The target is the DUF2098 domain-containing protein from Methanobacteriales.

Target: MDISSQLVLLEGKDVIFKWGEDGRQLEGKITKIHGKHNAFTAEYYDPELDAGAGTLVSFTNVARIDGNLVVFKK

Starting antibody Fv, each chain numbered sequentially (H: heavy, L: light): VH: QVQLPESGPRLVKPSETLSLTCSVSGESISSSRSGWTWIRQHPGKGLEWIGNIYPRGKTFYSPSLKTRLTISIDTSKNQFYLRLNSATAADTAVYYCARVSSDSDSPSFFILSMEVWGQGTTVTVSS VL: DIVMTQSPLSLPVTPGEPASISCRSSQSSFYSNGNPRLDWYLQKPGQSPQLLIYLLLLEASGVPDRFSGSGSGTYFTLKISRVEAEDVGVYYCMQRFKRLRTFGQGTKVEIK

Backbone model:
Amino acid sequence: MDISSQLVLLEGKDVIFKWGEDGRQLEGKITKIHGKHNAFTAEYYDPELDAGAGTLVSFTNVARIDGNLVVFKK
Amino acid sequence: QVQLPESGPRLVKPSETLSLTCSVSGESISSSRSGWTWIRQHPGKGLEWIGNIYPRGKTFYSPSLKTRLTISIDTSKNQFYLRLNSATAADTAVYYCARVSSDSDSPSFFILSMEVWGQGTTVTVSS
Amino acid sequence: DIVMTQSPLSLPVTPGEPASISCRSSQSSFYSNGNPRLDWYLQKPGQSPQLLIYLLLLEASGVPDRFSGSGSGTYFTLKISRVEAEDVGVYYCMQRFKRLRTFGQGTKVEIK
Repeated sequence: MDISSQLVLLEGKDVIFKWGEDGRQLEGKITKIHGKHNAFTAEYYDPELDAGAGTLVSFTNVARIDGNLVVFKK
Repeated sequence: QVQLPESGPRLVKPSETLSLTCSVSGESISSSRSGWTWIRQHPGKGLEWIGNIYPRGKTFYSPSLKTRLTISIDTSKNQFYLRLNSATAADTAVYYCARVSSDSDSPSFFILSMEVWGQGTTVTVSS
Repeated sequence: DIVMTQSPLSLPVTPGEPASISCRSSQSSFYSNGNPRLDWYLQKPGQSPQLLIYLLLLEASGVPDRFSGSGSGTYFTLKISRVEAEDVGVYYCMQRFKRLRTFGQGTKVEIK
């Protein structure tokens, strides 16, 4: 199953984001898949804001997915 | 539906404090998905961001205004406020409040863009 | 502080023509795991500003698909594939790479 199909299955799910294979992990959620832009929105807790925050991530920035672990390219 | 009317004095004398209120309706101001923003627009000029406040009181201010600026929140009144000390003629502007949050149709609170704006109130600083 | 510089500052157009507005930041986004946090706003004559594009690429609710955003690094572009009369107004880019926000100077789009 390719990365985009795996990301669609993770929509609305709690996930673990990891920045590179040896990077830190962060608990978050994939909130919406934007197929038109080949991207998804990721949500996480931002302790500086003491609130939720999010970002838009291109599918091409994902190196691999393993269950609920989403590993980004460096 | 969220509405953000601004209110306060339209005329402020130099050296006095410019004070404005944004009254939030249609959403609790303590919602963790939203932050609250002041923006201004000088006559014939572009937009200038003033600052944000988040529901638990964390603030972020424009560096150019930081030394004179206080933004505060009163969750019991569902309002947030702008105070700008030592007003000068350069503070004459239309002042907007805005909600920083995701698209209102989205269940997500992730993006913190300014999608809902007040109608603006004109404040003149003059003798 | 991050300065946003727009070009052009005035853009006369004929309806049906494409239009392009650029915005340059004095610094790039500090984190590369997502798209730059860059938004576009439109202020139509006599109105409050309205969000047009957020997170570089995403159209706000109700925004026509003739609007598109793009860019990377320090250079960002808003394109209108076919300008309509209702598109007149002042367009602003705004960066929120970190906690602070800065607008570009604005680009006035008007029918010539």

Structures and effects alike were computed, by comparing how a prediction model judged each interface; nothing here was measured.

## Step 1: L:L58F

Predicted binding strength for the L:L58F variant seemed much lower than for the current lead, here the starting design, which stayed in place. L:Leu58, in CDR-L2, had packed against the target's His34, His37 and Leu56. With phenylalanine there, the model gave no pose reliable enough to read contacts from. The larger ring may simply have been too big for that spot.

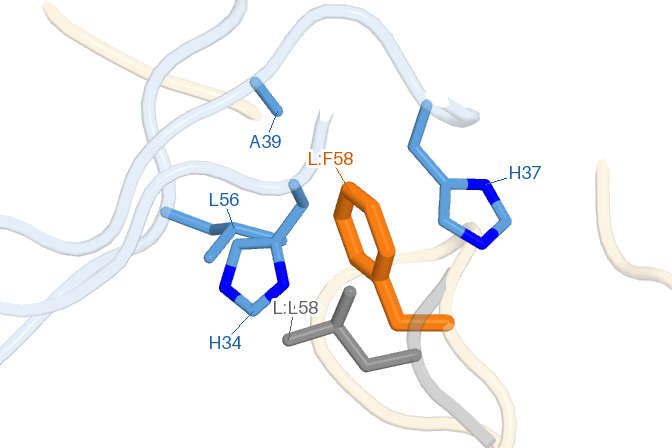
L:L58F, with the old side chain gray, the new one orange and the target's His34, His37, Ala39 and Leu56 blue. The close-ups each come from a single predicted structure, whose polar contacts are dashed; the text goes by what most predictions agree on, which may be fewer bonds.

## Step 2: H:R56K

Carrying H:R56K, the binder was probably no different from the current lead, and the swap was not kept. H:Arg56, in CDR-H2, had packed on the target's Asp50 and formed a salt bridge with it. The modelled lysine held no lasting contact, yet it kept the positive charge, which may be why little changed.

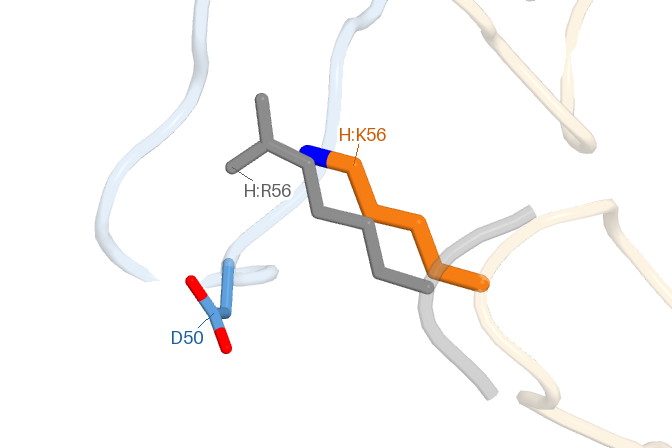
H:R56K beside the target's Asp50.

## Step 3: L:E59Y

In silico, L:E59Y was expected to lower affinity for the target, so the current lead stood. L:Glu59, in CDR-L2, had made a salt bridge with the target's Lys36. The tyrosine variant's pose was too uncertain to show what replaced it. A likely reason is that tyrosine has no negative charge to offer that lysine.

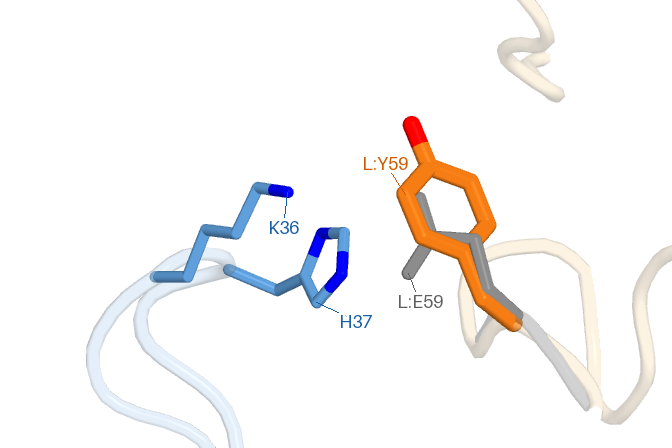
L:E59Y near the target's Lys36 and His37.

## Step 4: H:Y54S + L:R37Y + L:L55I

Per the model, this trio probably impaired recognition of the target, and the current lead was retained. H:Tyr54 (CDR-H2) had packed on the target's Leu49, and L:Leu55 (CDR-L2) on its Leu56. The side chain of L:Arg37 (CDR-L1) had hydrogen-bonded to Tyr44 and to the backbone of Gly54. The new pose was not dependable, so the loss could not be pinned on any one swap. Tyrosine's lack of arginine's charge and reach may have contributed.

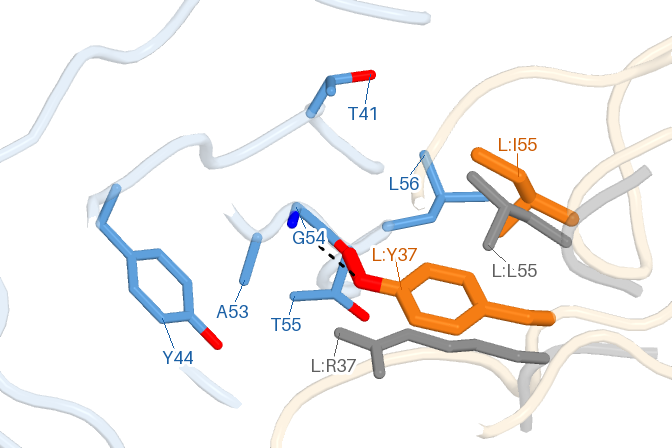
L:R37Y and L:L55I near the target's Tyr44, Gly54, Thr55 and Leu56.

## Step 5: H:F110N + L:L57D + L:E59N

Predicted binding strength for this triple variant seemed lower than for the current lead, which stayed. H:Phe110, in CDR-H3, had joined the target's Gly54 backbone to backbone. L:Leu57, in CDR-L2, had packed on His37 and Leu56, its backbone also bonding to His37, while L:Glu59 had paired with Lys36. The variant's own contacts could not be trusted. One plausible cost was putting a charged aspartate where leucine had packed, but the three swaps were never separated.

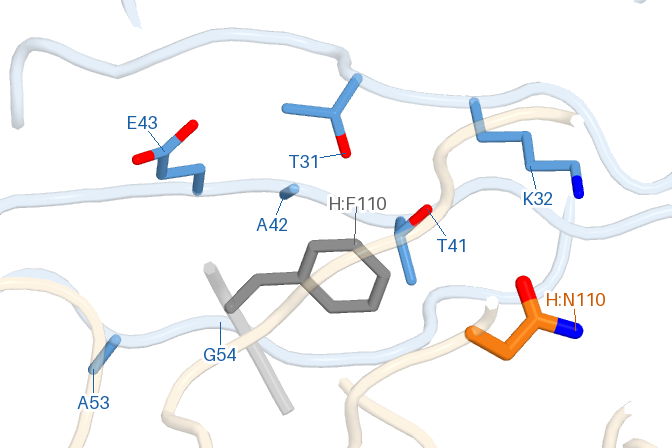
H:F110N, with the variant laid onto the earlier design's pose, near the target's Glu43, Ala53 and Gly54.

## Step 6: L:G34F

Carrying L:G34F, the binder was probably stronger than the current lead, and it became the new one. L:Gly34, in CDR-L1, had only grazed the target around Thr55, Leu56, Val57 and Asn61. Phenylalanine packed on Trp19, Tyr44, Thr55, Val57 and Phe72. Glycine has no side chain to bury, so the gain probably came from an aromatic ring filling a largely nonpolar, aromatic site. Nearby, L:Tyr31 gained packing on Tyr44, and L:Asn33 gained contact with Asn61.

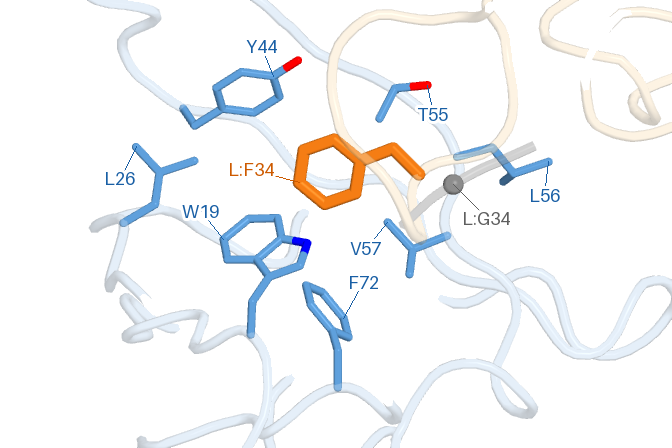
L:G34F among the target's Trp19, Tyr44, Thr55, Val57 and Phe72.

## Step 7: L:L57F

In silico, L:L57F was expected to lower affinity sharply, so the L:Phe34 design remained the current lead. L:Leu57 had packed on the target's His37 and Leu56, with a backbone hydrogen bond to His37. No trustworthy pose emerged for the phenylalanine variant. Its extra bulk may have been hard to accommodate.

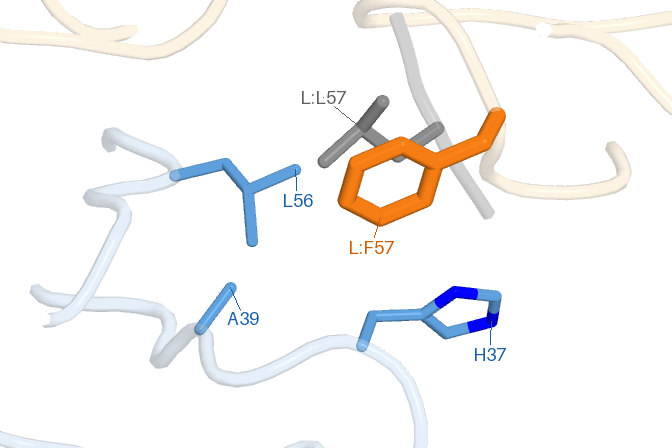
L:L57F near the target's His37, Ala39 and Leu56.

## Step 8: H:I111D + L:Y31E + L:N33P

Per the model, this trio probably enhanced recognition greatly, and all three swaps were carried forward. H:Ile111, in CDR-H3, had made only slight contact; as aspartate, its backbone bonded to the backbones of the target's Gly52 and Gly54. In CDR-L1, L:Tyr31 gave up packing on Trp19 and Tyr44, and L:Glu31 showed no lasting contact. L:Pro33 lost asparagine's hydrogen bonds but packed on Trp19, Val57, Asn61 and Phe72. Proline's nonpolar ring may suit those neighbors, though the contacts do not show which swap mattered most.

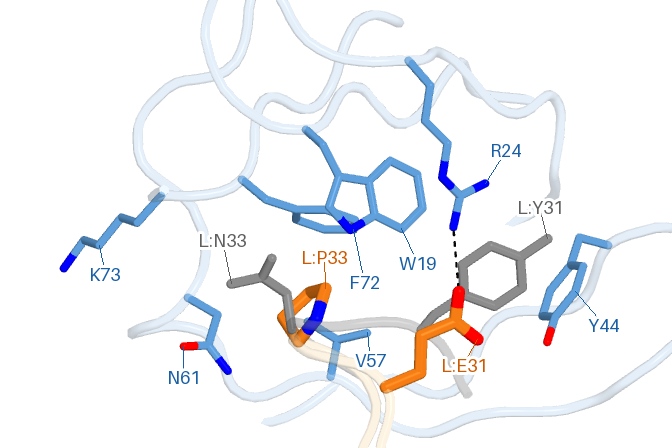
L:Y31E and L:N33P near the target's Trp19, Arg24, Val57, Asn61 and Phe72.

## Step 9: L:S32Y + L:F34R + L:L55Y

Predicted binding strength for this variant seemed much lower than for the current lead, which was kept. L:Ser32 had used its backbone to bond to the target's Trp19; L:Tyr32 packed on Trp19 and Lys73 instead. L:Tyr55 kept leucine's packing on Thr55 and Leu56 and added hydrogen bonds. L:Arg34 bonded to Tyr44 but lost phenylalanine's packing on Trp19, Val57 and Phe72. A charged chain replacing an aromatic one there is a likely part of the cost, though the swaps came together.

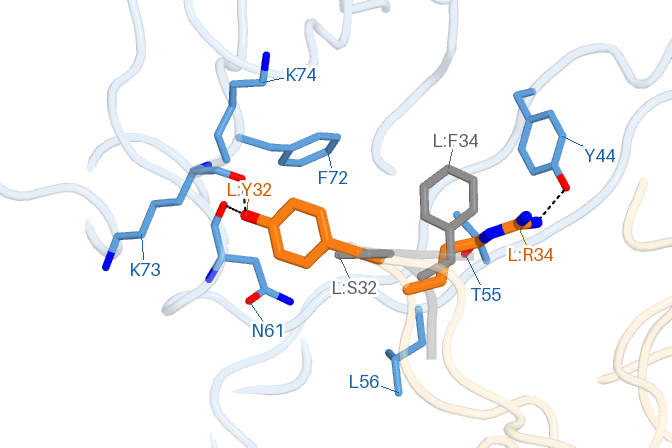
L:S32Y and L:F34R near the target's Tyr44, Thr55, Phe72 and Lys73.

## Step 10: L:S32L + L:P33M + L:R37D

Carrying these three swaps, the binder was probably weaker than the current lead, which stayed. L:Leu32 packed on the target's Trp19 and Tyr44, and L:Met33 on Trp19 and Lys74, while proline's contacts with Val57, Asn61 and Phe72 disappeared. L:Asp37 lost arginine's hydrogen bonds to Tyr44 and the Gly54 backbone. The shorter, oppositely charged aspartate may have been a poor stand-in for arginine, but the blame stays shared.

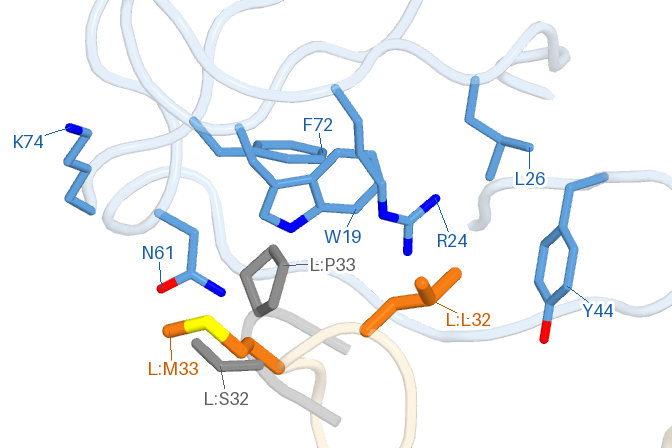
L:S32L and L:P33M near the target's Trp19, Tyr44, Asn61, Phe72 and Lys74.

## Step 11: H:D103E

In silico, H:D103E was not expected to alter affinity, and it was not adopted. H:Asp103, in CDR-H3, had sat loosely near the target's Lys32, His34 and Thr41. Glutamate packed on Lys32 and Thr41 and hydrogen-bonded to His34 and Thr41. Those added contacts brought no predicted gain, and the model does not show why.

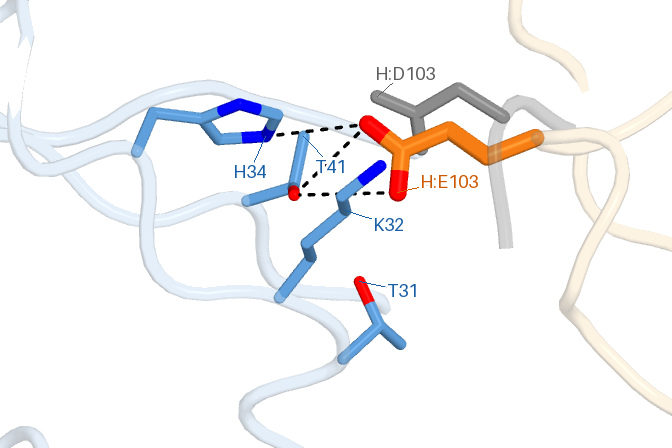
H:D103E near the target's Lys32, His34 and Thr41.

## Step 12: L:F34E

Per the model, L:F34E probably impaired recognition, so L:Phe34 remained in the current lead. Glutamate kept packing on the target's Thr55 and added a hydrogen bond to it, but lost contact with Trp19, Tyr44, Val57 and Phe72. This swap was tried alone, so the loss belongs to it: a charged group probably could not replace the aromatic packing.

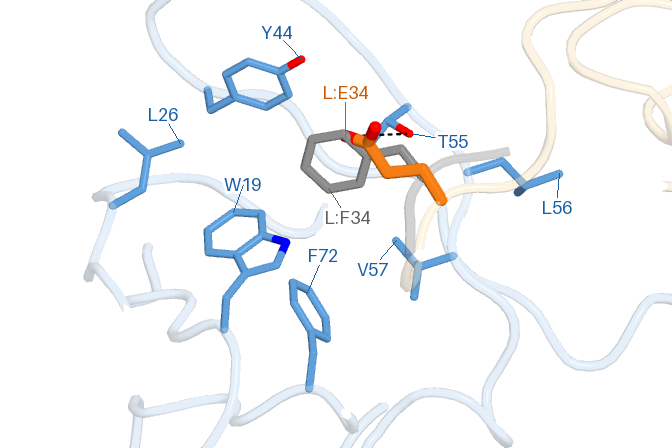
L:F34E among the target's Trp19, Tyr44, Thr55, Val57 and Phe72.

## Step 13: L:R37P + L:L58T + L:K98Q

Predicted binding strength for this variant seemed much lower than for the current lead, which held its place. L:Pro37 lost arginine's hydrogen bonds, and L:Gln98, in CDR-L3, lost lysine's salt bridge with the target's Glu48. L:Thr58 hydrogen-bonded to His34 but no longer packed on His37 or Leu56. L:Glu59's salt bridge with Lys36 vanished too. Losing two positively charged side chains probably hurt, although no single swap can be blamed.

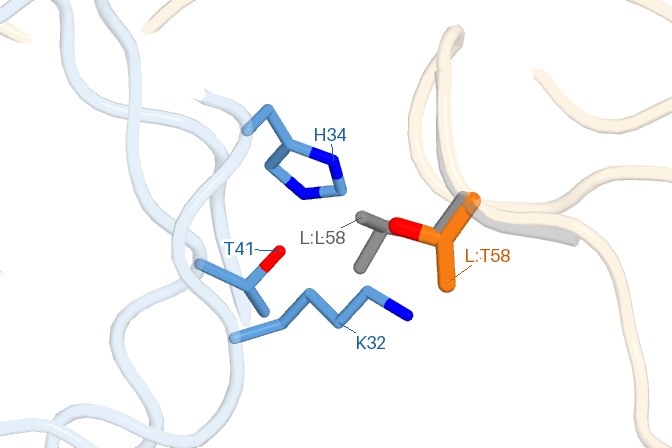
L:L58T, with the old binder laid onto the new pose, near the target's Lys32, His34 and Thr41.

## Step 14: L:P33L + L:L55G + L:E59T

Carrying this trio, the binder was probably much weaker than the current lead, which was retained. L:Leu33 still packed on the target's Trp19, Asn61 and Phe72. L:Gly55 barely met Leu56, where leucine had packed on both Thr55 and Leu56. L:Thr59 lost glutamate's salt bridge with Lys36 and hydrogen bond to His37. The missing side chain and missing charge are likely contributors, but they were not tested apart.

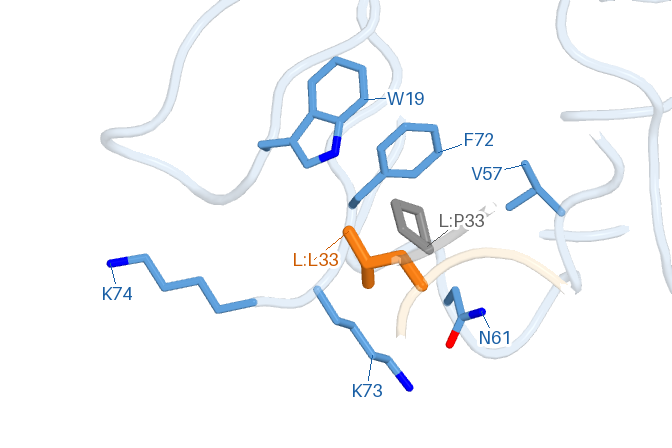
L:P33L near the target's Trp19, Val57, Asn61, Phe72 and Lys73.

## Step 15: H:D103L + L:L58E + L:E59R

In silico, these swaps were expected to lower affinity strongly, so the current lead was unchanged. H:Leu103 made no lasting contact. L:Glu58 gained a salt bridge with the target's Lys32 and hydrogen bonds to His34 and Thr41, but lost packing on His37 and Leu56. L:Arg59 could not replace glutamate's pairing with Lys36. Two positive charges repel, which may explain part of the result.

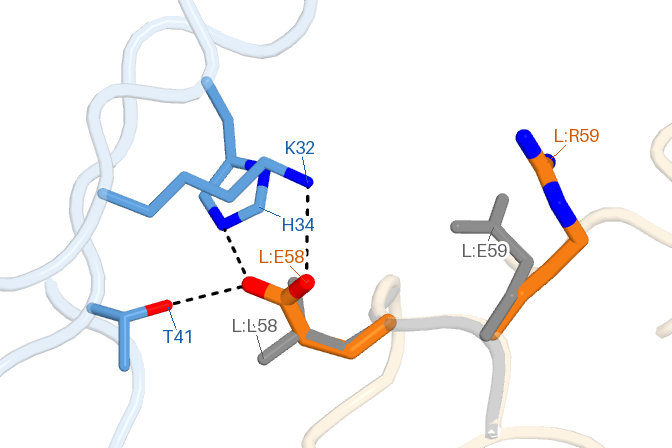
L:L58E and L:E59R, with the old binder laid onto the new pose, near the target's Lys32, His34 and Thr41.

## Step 16: H:F110I + H:D111K + L:F34L

Per the model, this trio probably impaired recognition badly, and the current lead stayed. H:Phe110 had packed on the target's Glu43, Gly52 and Ala53; isoleucine packed on Ala51 and paired with Gly52 through its backbone. H:Lys111 lost aspartate's backbone bonds to Gly52 and Gly54. L:Leu34 kept Thr55 and Phe72 but lost Trp19, Tyr44 and Val57. Leucine is nonpolar but not aromatic, which may have mattered, though the trio hides each share.

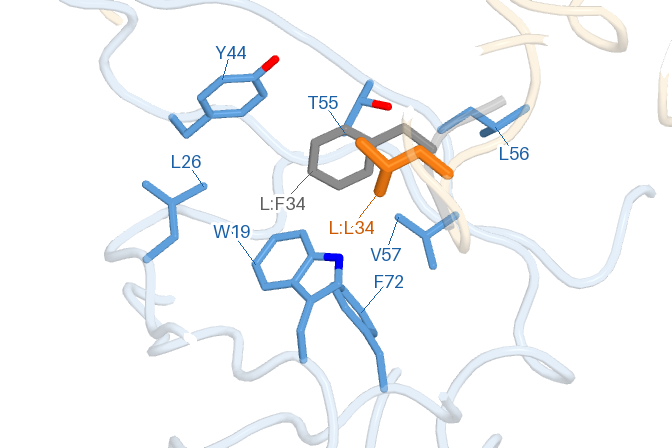
L:F34L among the target's Trp19, Tyr44, Thr55, Val57 and Phe72.

## Step 17: H:D103Y + L:N35D + L:E59P

Predicted binding strength for this variant seemed much lower than for the current lead, which was kept. H:Tyr103 found no stable partner. L:Asn35, in CDR-L1, had packed on the target's Leu56 and paired with it backbone to backbone; L:Asp35 only skimmed it. L:Pro59 lost the contacts with Lys36 and His37. Proline has no charge for Lys36, a probable part of the loss.

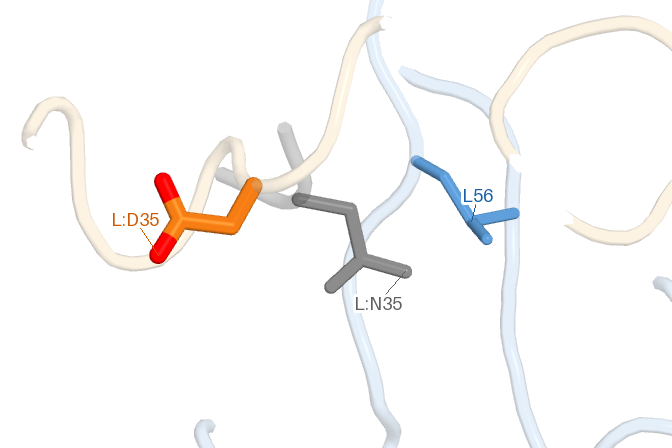
L:N35D beside the target's Leu56.

## Step 18: H:F110S + L:P33Q + L:N35E

Carrying these three swaps, the binder was probably stronger than the current lead, and it replaced it. H:Ser110 kept phenylalanine's packing on the target's Glu43, Gly52 and Ala53 and added a hydrogen bond to Glu43. L:Gln33 still packed on Trp19 and Phe72, its backbone bonding to Asn61 and its side chain to the backbone of Lys73. L:Glu35 preserved asparagine's contacts with Leu56. The added polar contacts may have helped, but the swaps were not separated.

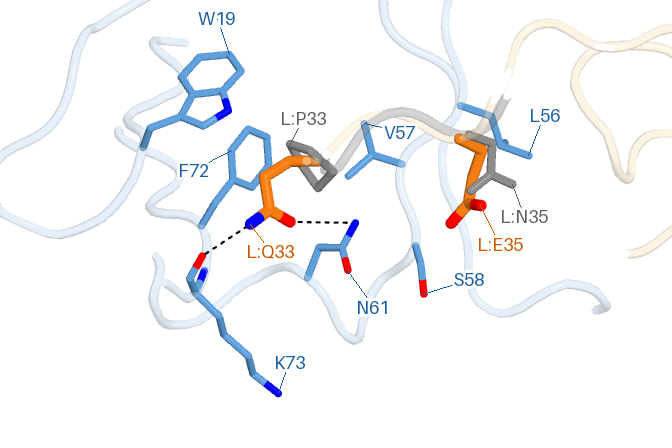
L:P33Q and L:N35E near the target's Trp19, Leu56, Asn61, Phe72 and Lys73.

That last lead was the overall best, predicted to be far better than the start. It carried H:F110S, H:I111D, L:Y31E, L:N33Q, L:G34F and L:N35E.

Final design: VH: QVQLPESGPRLVKPSETLSLTCSVSGESISSSRSGWTWIRQHPGKGLEWIGNIYPRGKTFYSPSLKTRLTISIDTSKNQFYLRLNSATAADTAVYYCARVSSDSDSPSFSDLSMEVWGQGTTVTVSS VL: DIVMTQSPLSLPVTPGEPASISCRSSQSSFESQFEPRLDWYLQKPGQSPQLLIYLLLLEASGVPDRFSGSGSGTYFTLKISRVEAEDVGVYYCMQRFKRLRTFGQGTKVEIK

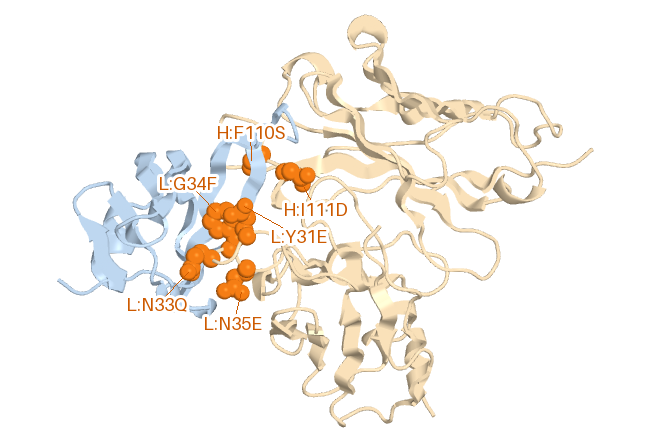
The whole final complex, target pale blue and binder pale orange, with side chains that differ from the start as orange spheres.

## What this target wants from a binder

The clearest preference was for an aromatic side chain at L:34, packed among the target's Trp19, Tyr44, Val57 and Phe72. Phenylalanine beat glycine and glutamate in single swaps; arginine and leucine fared badly only in company.

In CDR-L2, the predictions favored leucine at L:57 and L:58, against His37 and Leu56, and warned against phenylalanine at either. Leucine at L:55 also looked worth keeping, on evidence from combinations only. L:59 wanted a negative charge facing Lys36: tyrosine alone was worse, and every other replacement sat in a losing group.

Arginine at L:37, reaching Tyr44 and Gly54, was likewise lost only in losing groups. At L:33, proline and then glutamine arrived in winning groups, while methionine and leucine did not. At L:35, glutamate kept the backbone pairing with Leu56 and aspartate did not, so negative charge alone does not settle that position.

On the heavy chain, a positive charge at H:56 suited Asp50, with arginine and lysine predicted level. Aspartate at H:111 accompanied backbone pairing with Gly52 and Gly54, and serine at H:110 accompanied a hydrogen bond to Glu43; both came in groups, so their own shares remain open. At H:103, aspartate and glutamate were interchangeable, and extra contacts there bought nothing.

Overall, the predictions favor filling the aromatic site, keeping the CDR-L2 leucines and matching charges at Lys36 and Asp50. They advise against placing charge at L:34 or extra bulk at L:57 and L:58.